# Substitutions in an antibody Fv directed at a PRC-barrel protein

The binder covers a surface of strands and connecting loops on a PRC-barrel domain-containing protein from *Pseudohalioglobus lutimaris*. Arginines and an aspartate lie there alongside a group of leucines and isoleucines. All structures and outcomes described here are computational predictions, and none comes from an assay.

Target sequence: MYLMKKQQPVVTSITRARFPQKRKLLGLRGRQLGDVECCGIDLRSGEVKYIELTTPGQNIRIAWCRVGIDEPSGAFRLLGDAGYN

Starting Fv: VH: EVQLQESGPSLVKPSQTLSLTCSVTGDSITKDYWSWIRKFPGNKLEYMGYISPSGGTRYHPSLKSRISITRDTSKNQYYLQLNSVTTEDTATYYCAREDDGYWGQGTSVTVSS VL: DIVLTQSPATLSVTPGDSVSLSCRASQSVLFLIHWYQQKSHESPRLLIKYAFQSMSGIPSRFSGSGSGTDFTLSINSVETEDFGMYFCQQILSFPETFGGGTKLEIK

Structure prediction before any mutation:
């Protein structure tokens, strides 16, 4: 009689969290795209997985790998083509 | 109120350099990004490139070998040079700060023998 | 380059009709689309920024919607001054590109 292991369900640990202060998101040529008030955090690793751009409609999730920090202002920056300086 | 005005020749011969001037009033050209955009016959728009507040430039890849955007901050003007033109460069040329809705009137340039 | 496909190429309507103009991107541009109107012998006029933000002075009959790859400019109750060309522009990725345009004309 062959005994089969019961698979454990995969549990996601990504939790939506609100920043204490909102930050701006900047686009190409320093365009102000809007405000970021929330992000998604993997509670097991402590890694930010995405940020949420606030819009009049549905908020837009942007993967953290697409996001940099604009050091002088502390704003988020959408990483696109590297040619914006 | 920001205003832009293009000036330059309306006729250029093939293989020559197209040179255009954008005169800007109502704001300093050192405080924002300033663009050149052209509209071909048949209503196709092409973003050509920009000059940044720091004077840095970025150019459309298809134009990179023949385009130059420069400025004279004392005159509050910026310039387009497009080398080695062909009839395919026939278009209406605009200078713009288009994200804020500011466009010049456009200047029609024909490249013809 | 991100390709923007506008449809239809020509839209013939009677004043008072309501219309929708389509702009579709070859890949996601999030919400980073501008809409322009260009009448004969005029410069482009910026109508809508970031898919849905109307510029100051733009009549309320103009509105924008969409995200990702599919965007719409809506004109409720077209007026005679609305006839002309309409262009979308993506601003996510350089070179910023324009759609081929939709001509709005009187039927």
């Amino acid at each position: 009689m062959y005994l089969m292991k019961k698979q454990q369900p995969v549990v996601t640990s990504i939790t939506r969290a609100r920043f204490p202060q909102k930050r701006k998101l900047l686009g190409l040529r320093g365009r102000q795209l809007g405000d970021v008030e929330c992000c998604g955090i993997d509670l097991r690793s402590g890694e930010v997985k995405y940020i949420e751009l606030t819009t009049p409609g549905q908020n837009i999730r942007i993967a953290w790998c697409r996001v940099g920090i604009d050091e002088p202002s502390g704003a988020f920056r959408l990483l696109g083509d590297a040619g914006y300086n | 109120e920001v205003q832009l005005q293009e000036s330059g020749p309306s006729l250029v011969k093939p293989s020559q350099t197209l040179s255009l001037t954008c005169s800007v009033t109502g704001d300093s050209i050192t405080k924002d990004y300033w663009s050149w955009i052209r509209k071909f016959p048949g209503n196709k728009l092409e973003y050509m490139g920009y000059i940044s507040p720091s004077g840095g430039t970025r150019y459309h890849p298809s134009l990179k070998s023949r385009i130059s955007i420069t400025r004279d901050t004392s005159k509050n003007q910026y310039y387009l040079q497009l080398n080695s033109v062909t009839t395919e460069d026939t278009a209406t040329y605009y200078c713009a700060r288009e994200d804020d809705g500011y466009w010049g009137q456009g200047t029609s340039v024909t490249v013809s023998s | 380059d991100i390709v923007l496909t506008q449809s239809p190429a020509t839209l013939s309507v009677t004043p008072g009709d309501s219309v929708s103009l389509s702009c579709r991107a070859s890949q996601s541009v999030l919400f980073l689309i501008h809409w322009y109107q260009q009448k004969s012998h005029e410069s482009p006029r910026l109508l809508i920024k970031y898919a849905f933000q109307s510029m100051s002075g733009i009549p309320s009959r103009f509105s924008g919607s969409g995200s990702g790859t599919d965007f719409t400019l809506s004109i409720n109750s077209v007026e005679t001054e609305d006839f002309g060309m309409y262009f979308c522009q993506q601003i996510l990725s350089f070179p910023e590109t324009f759609g081929g345009g939709t001509k709005l004309e009187i039927k």

The prefixes H: and L: mark the binder's heavy and light chains, and unprefixed residues belong to the target. Numbering is sequential along each chain. Each round modifies the template, the highest-ranking design so far, and is compared with it.

## Round 1: H:D99Q

With H:D99Q, the design ranks higher and becomes the template. In CDR-H3, H:Asp99 forms salt bridges with Arg29 and Arg31, whereas the neutral glutamine makes no lasting target contact. L:Phe52 also leaves Pro56, and L:Ile91 draws back from Arg31. These losses do not explain the gain. One possibility is that H:Glu98 and L:Glu96 already supply enough negative charge near the arginines.

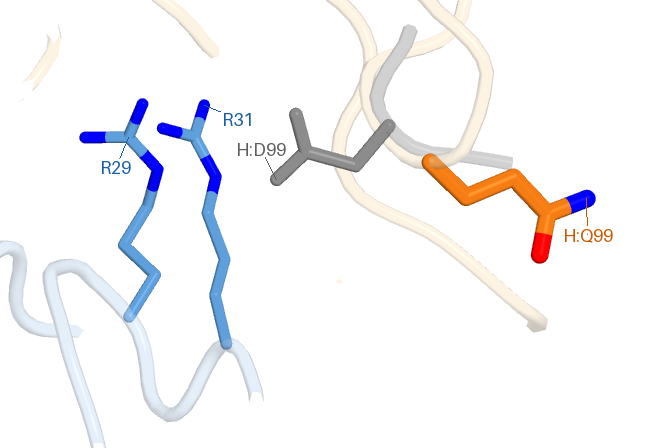
H:D99Q near target Arg29 and Arg31, with the old side chain in gray, the new one in orange and target residues in blue. Throughout, dashed lines are the polar contacts of just the one model drawn; some don't hold up in repeat predictions, and the text doesn't count them.

## Round 2: H:Y50S + H:S52Y + L:S28K

The combination H:Y50S + H:S52Y + L:S28K ranks far lower and yields no reliable binding pose. In the template, H:Tyr50 of CDR-H2 rests against Arg29, H:Ser52 has no stable contact, and L:Ser28 grazes Arg66. Losing the ring, adding bulk nearby or placing a lysine beside an arginine could each contribute.

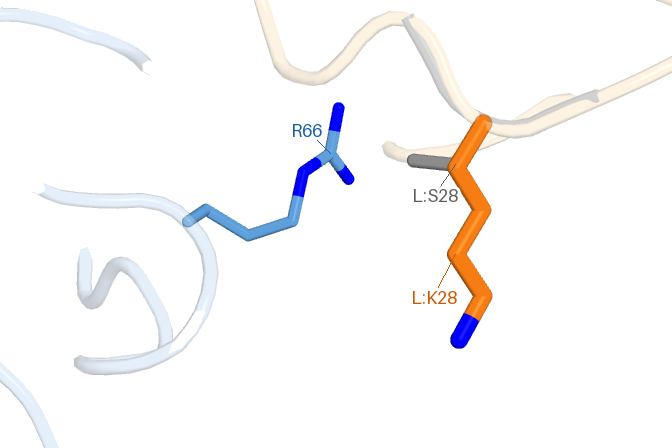
L:S28K near target Arg66, overlaid on the template's pose.

## Round 3: L:E96Y

On its own, L:E96Y ranks far lower, and the complex can no longer be modelled with confidence. L:Glu96 in CDR-L3 lies against Leu28 and forms a salt bridge with Arg29. Tyrosine is both uncharged and bulkier, so this site probably needs the carboxylate, lacks room for a ring, or both.

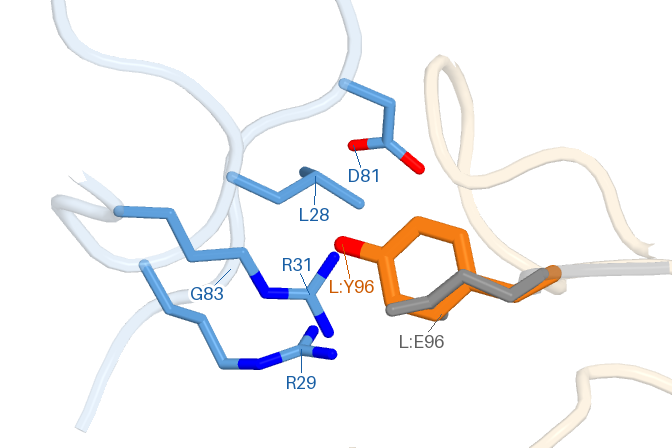
L:E96Y overlaid on the template's pose, with target Leu28, Arg29, Arg31 and Asp81.

## Round 4: L:F31L + L:S93D

The pair L:F31L + L:S93D ranks lower. L:Phe31 in CDR-L1 covers Leu53 and Ile60, but the smaller leucine reaches only Ile60. L:Ser93 sits against Asp81, while its aspartate replacement merely brushes Leu28 and Gly80, perhaps repelled by the like charge. Renewed contacts of L:Phe52 with Pro56 and L:Ile91 with Arg31 evidently do not compensate.

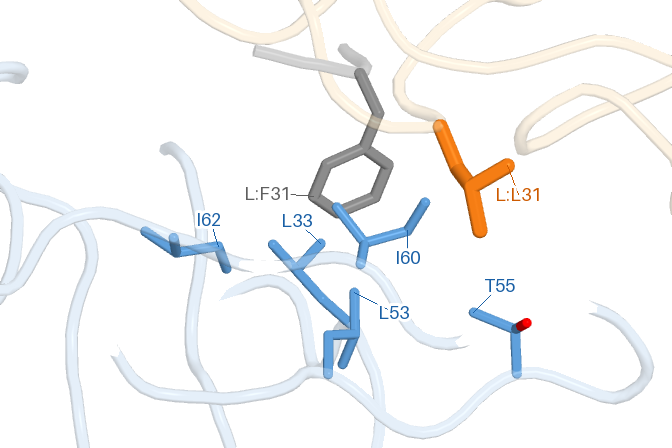
L:F31L among target Leu33, Leu53, Thr55, Ile60 and Ile62.

## Round 5: L:F52V + L:E96Q

L:F52V + L:E96Q ranks far lower, with no dependable pose. Valine offers less surface than L:Phe52, which in the template lies on Gln58 and Ile60. Glutamine keeps the shape of L:Glu96 but cannot form its salt bridge with Arg29. The result fits a need for negative charge at L:96, although the valine may share responsibility.

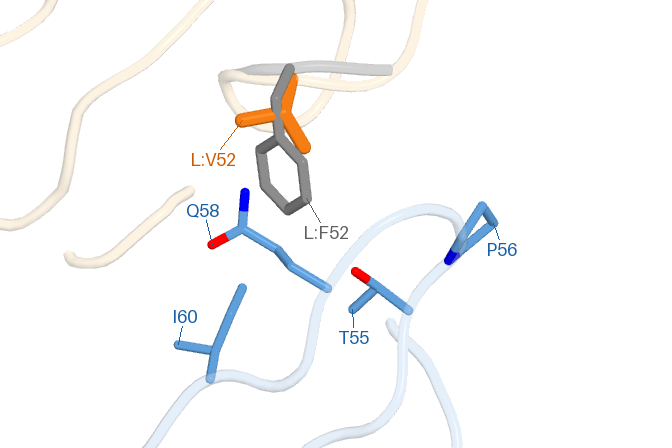
L:F52V overlaid on the template's pose, near target Thr55, Pro56, Gln58 and Ile60.

## Round 6: H:E98Q + L:F31N

Combining H:E98Q + L:F31N gives a design that ranks far lower and whose placement on the target is uncertain. The first substitution removes the charge that pairs with Arg29 and Arg31. The second puts a small polar amide where a ring covers Leu53 and Ile60. The charged and nonpolar parts of the interface are altered together, so their effects cannot be separated.

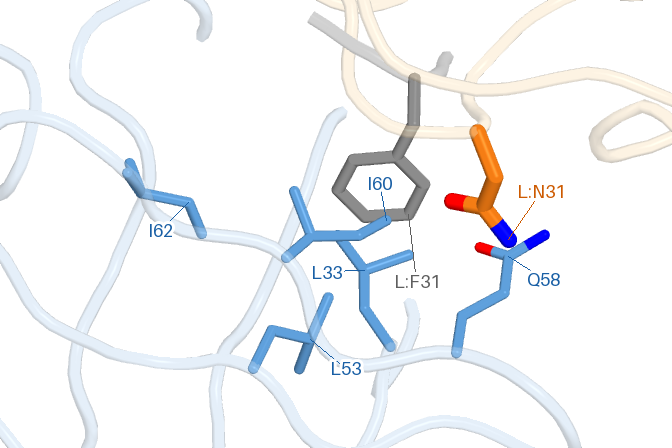
L:F31N with target Leu33, Leu53, Gln58, Ile60 and Ile62.

## Round 7: H:Y50G + L:Q53L

The H:Y50G + L:Q53L variant ranks far lower and lacks a credible pose. Glycine removes the whole side chain that H:Tyr50 lays against Arg29, and with it any attraction between the ring and the arginine's positive charge. Leucine replaces L:Gln53, a CDR-L2 residue touching Pro56, and its share in the decline is unknown.

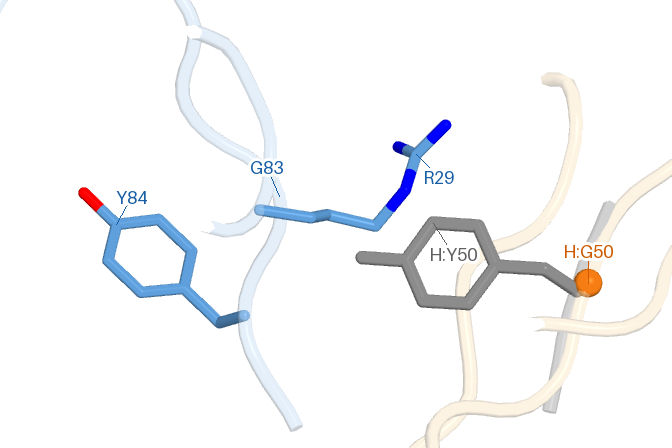
H:Y50G overlaid on the template's pose, near target Arg29, Gly83 and Tyr84.

## Round 8: H:Y50G + H:G56R + L:L32V

Together, H:Y50G + H:G56R + L:L32V rank far lower, again without a trustworthy model of the complex. Besides removing the ring beside Arg29, they add a positive charge at H:56, which has no steady contact in the template, and shorten L:Leu32, which meets Leu33. The glycine is shared with round 7, making it a plausible common cause.

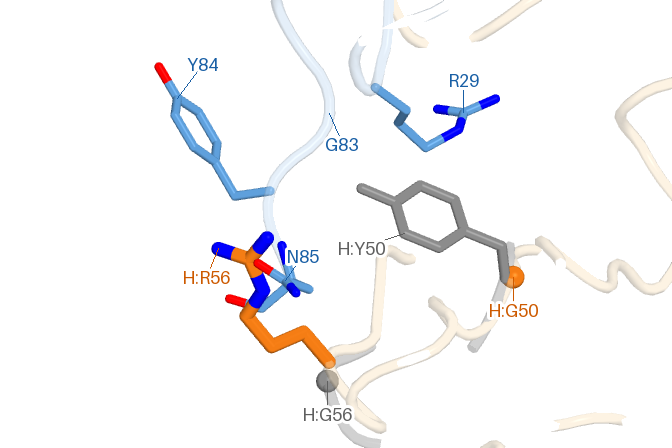
H:Y50G and H:G56R overlaid on the template's pose, with target Arg29, Gly83, Tyr84 and Asn85.

## Round 9: H:Y50T + L:L32P + L:I91L

The design carrying H:Y50T + L:L32P + L:I91L ranks far lower, and its binding mode is unresolved. Threonine cannot offer Arg29 the flat face of a tyrosine. Proline replaces the leucine that contacts Leu33 and may distort the CDR-L1 backbone. The exchange at L:91 is milder, affecting a residue that only skims Leu28 and Arg31.

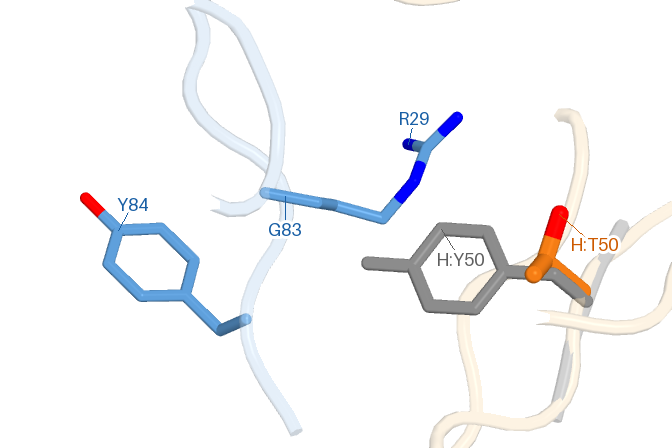
H:Y50T overlaid on the template's pose, beside target Arg29, Gly83 and Tyr84.

## Round 10: L:L30I + L:F52N

L:L30I + L:F52N ranks higher, and both substitutions enter the template. Isoleucine at L:30 keeps the leucine's contacts with Arg66 and Leu78 and also reaches Ile62. Asparagine at L:52 gives up the ring's contacts with Gln58 and Ile60, instead settling against Gly57 and hydrogen bonding to its backbone. A glycine leaves the main chain accessible, which may suit a small amide.

L:Gln53 now meets Gly57 too, and L:Ser28 gains a hydrogen bond to Arg66. Either substitution, or both, could account for the gain.

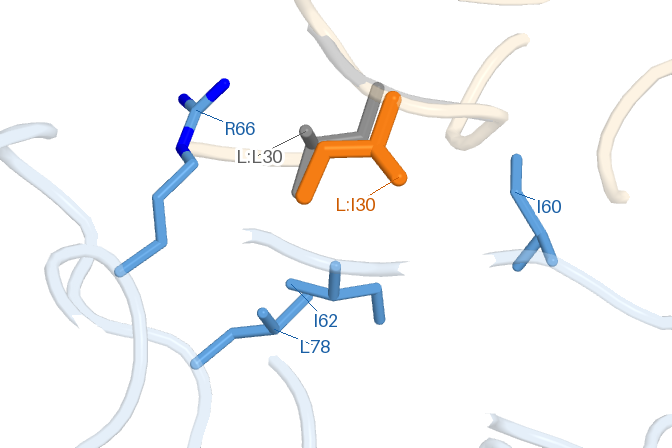
L:L30I with target Ile60, Ile62, Arg66 and Leu78.

## Round 11: H:E98D

Alone, H:E98D ranks lower. The shorter acid retains the salt bridge to Arg29, and its backbone gains a hydrogen bond to Arg31. Elsewhere, the hydrogen bonds from L:Ser28 to Arg66 and from L:Asn52 to Gly57 disappear, as does the contact of L:Phe31 with Thr55. In this template, the shorter reach may reposition the Fv at the light chain's expense.

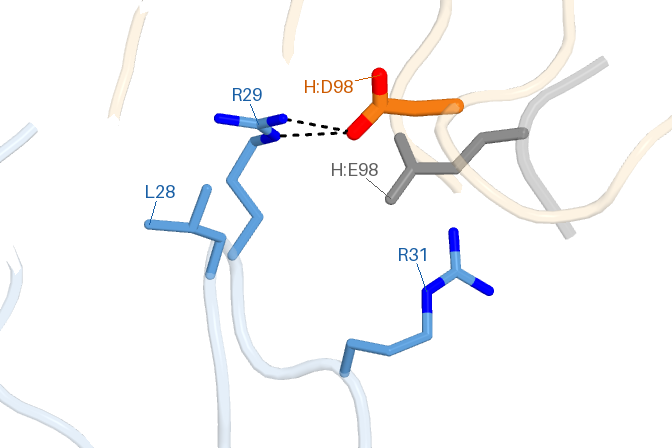
H:E98D beside target Leu28, Arg29 and Arg31.

## Round 12: H:Y50N + L:F31K

With H:Y50N + L:F31K, the design ranks far lower and no pose is well supported. Both substitutions remove aromatic rings. Asparagine offers Arg29 much less surface than tyrosine, and lysine brings a charge to the largely nonpolar patch of Leu53, Thr55 and Ile60, where burying it would probably be costly.

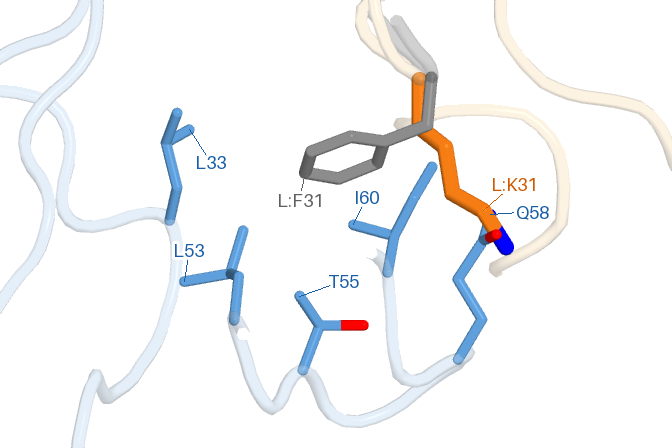
L:F31K overlaid on the template's pose, among target Leu33, Leu53, Thr55, Gln58 and Ile60.

## Round 13: H:K31S + H:E98D

The pairing H:K31S + H:E98D ranks lower. Neither lysine nor serine at H:31 holds a target contact, and H:Asp98 engages Arg29 and Arg31 as in round 11. H:Asp32 gains a salt bridge to Arg31, L:Phe31 meets Leu33, and L:Leu32 reaches Leu78. However, L:Phe31 again leaves Thr55 and L:Asn52 disengages from Gly57, suggesting that these contacts matter more than the additions.

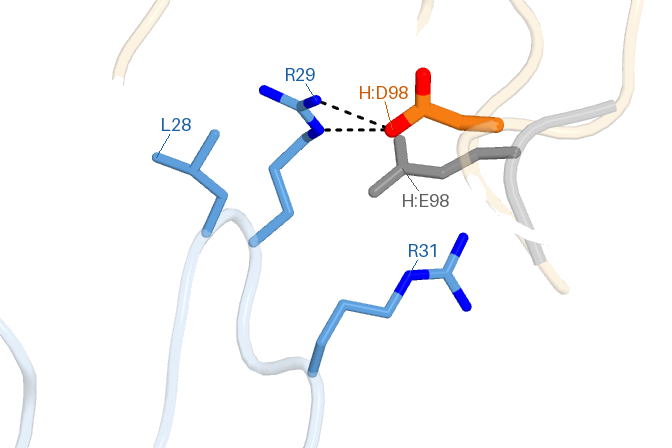
H:E98D with target Leu28, Arg29 and Arg31.

## Round 14: H:Y50F + L:F31Y

Although chemically conservative, H:Y50F + L:F31Y ranks far lower. Phenylalanine at H:50 still lies against Arg29. Tyrosine at L:31 keeps Leu53 and Ile60 but loses Thr55, and both L:Asn52 and L:Gln53 part from Gly57. The hydroxyl added at L:31 may crowd this region, or the one removed at H:50 may have a role that the contacts do not reveal.

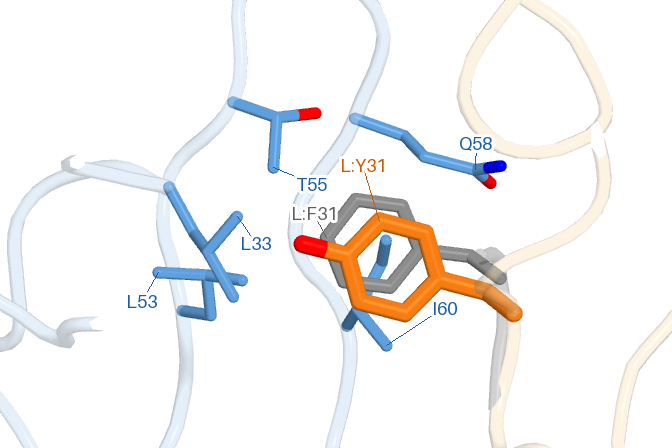
L:F31Y near target Leu33, Leu53, Thr55, Gln58 and Ile60.

## Round 15: L:Q27R

L:Q27R ranks about level with the template and is not carried forward. The glutamine in CDR-L1 has no persistent target contact, while arginine reaches Asp81 and forms a salt bridge. If this ion pair is exposed to solvent, it may barely repay the cost of displacing water and ordering a long side chain.

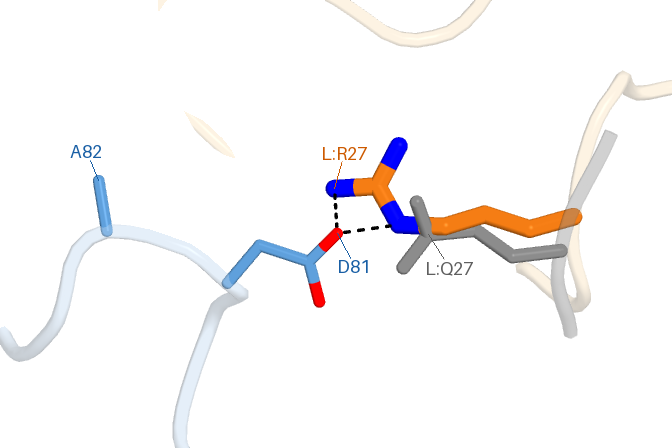
L:Q27R beside target Asp81 and Ala82.

## Round 16: H:E98D + L:I91T + L:F94W

The set H:E98D + L:I91T + L:F94W ranks higher and becomes the template. H:Asp98 now lies against Arg29, forms salt bridges with both Arg29 and Arg31, and hydrogen bonds to Arg31 through its backbone. In CDR-L3, L:Thr91 grazes Arg31 as well as Leu28, and L:Trp94, like the phenylalanine, only brushes Leu28 and Arg29. L:Leu32 gains Leu78, while L:Ser28 loses its hydrogen bonding to Arg66.

Because H:E98D alone ranks lower, the gain appears to depend on one or both CDR-L3 substitutions. They may reshape the space around the arginines to suit the shorter acid.

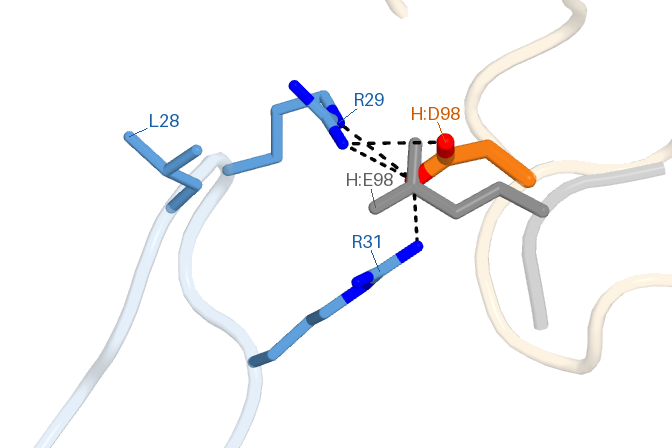
H:E98D next to target Leu28, Arg29 and Arg31.

## Round 17: L:S28K + L:I30M

Introducing L:S28K + L:I30M produces a design that ranks far lower. Lysine loses the serine's marginal contact with Arg66, possibly through charge repulsion, and methionine keeps Arg66 and Leu78 but misses Ile62. The pose shifts: H:Asp98 loses its close fit against Arg29 and its salt bridge to Arg31, and L:Phe31 trades Thr55 for Leu33. A new salt bridge from H:Asp32 to Arg31 does not restore the ranking.

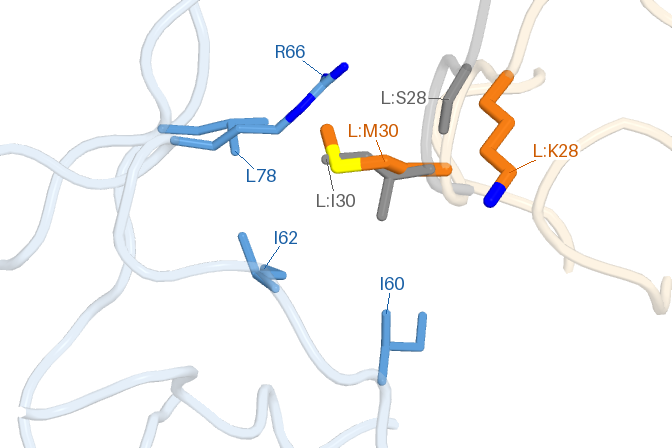
L:I30M and L:S28K with target Ile60, Ile62, Arg66 and Leu78.

## Round 18: L:I30L + L:T91I

Restoring the starting residues through L:I30L + L:T91I ranks lower. Leucine at L:30 retains Arg66 and Leu78 but, like methionine, fails to reach Ile62. Isoleucine at L:91 brushes Leu28 without touching Arg31. H:Asp98 fits less closely against Arg29, and L:Leu32 leaves Leu78. The result supports L:Ile30 and L:Thr91 as a pair without separating their contributions.

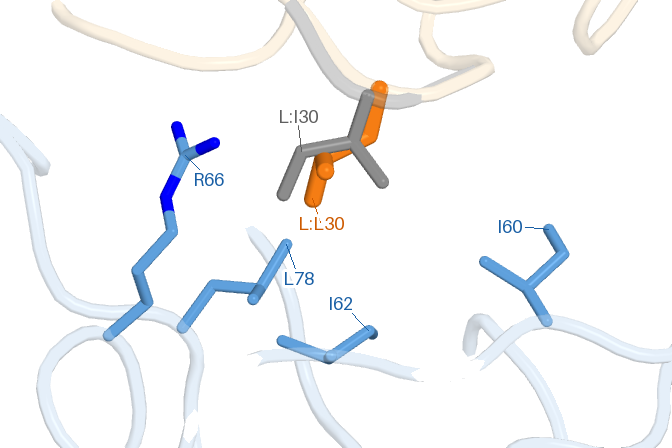
L:I30L among target Ile60, Ile62, Arg66 and Leu78.

## The final design

The template from round 16 is the best overall. It carries H:E98D + H:D99Q + L:L30I + L:F52N + L:I91T + L:F94W, ranks far higher than the starting Fv, and has a confidently predicted interface.

Final Fv: VH: EVQLQESGPSLVKPSQTLSLTCSVTGDSITKDYWSWIRKFPGNKLEYMGYISPSGGTRYHPSLKSRISITRDTSKNQYYLQLNSVTTEDTATYYCARDQDGYWGQGTSVTVSS VL: DIVLTQSPATLSVTPGDSVSLSCRASQSVIFLIHWYQQKSHESPRLLIKYANQSMSGIPSRFSGSGSGTDFTLSINSVETEDFGMYFCQQTLSWPETFGGGTKLEIK

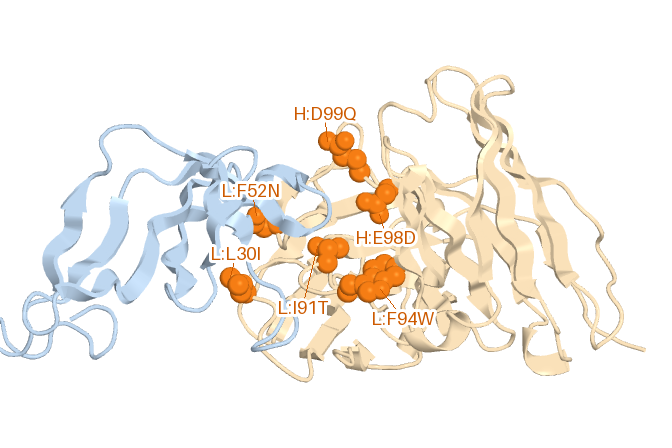
The final complex, with the target in pale blue, the binder in pale orange and side chains that differ from the start as orange spheres.

## What this target asks of a binder

Around Arg29 and Arg31, the predictions favor well-placed acids flanked by aromatic rings. L:Glu96 pairs with Arg29, H:Asp98 engages both arginines, and H:Tyr33 and H:Tyr50 lie against Arg29. Aspartate at H:98 is favored only in the company of L:Thr91 and L:Trp94, and H:99 does better as glutamine than as a further acid.

On the nonpolar surface, shape appears decisive. The models favor isoleucine at L:30 against Ile62, Arg66 and Leu78, and phenylalanine at L:31 across Leu53, Thr55 and Ile60. L:Leu32 and L:Leu92 add cover on Leu78, and L:Tyr50 meets Leu33. At the loop containing Gly57, a small amide at L:52 supplies a backbone hydrogen bond, with L:Gln53 resting on Pro56.

The predictions argue against removing the charge at L:96 or H:98, placing lysine at L:28, and replacing H:Tyr50 or L:Phe31, even with similar rings. Most of these cautions rest on combined substitutions, so the individual effects remain inferred. An extra salt bridge is not necessarily rewarded: the one from L:27 to Asp81 brings no predicted advantage.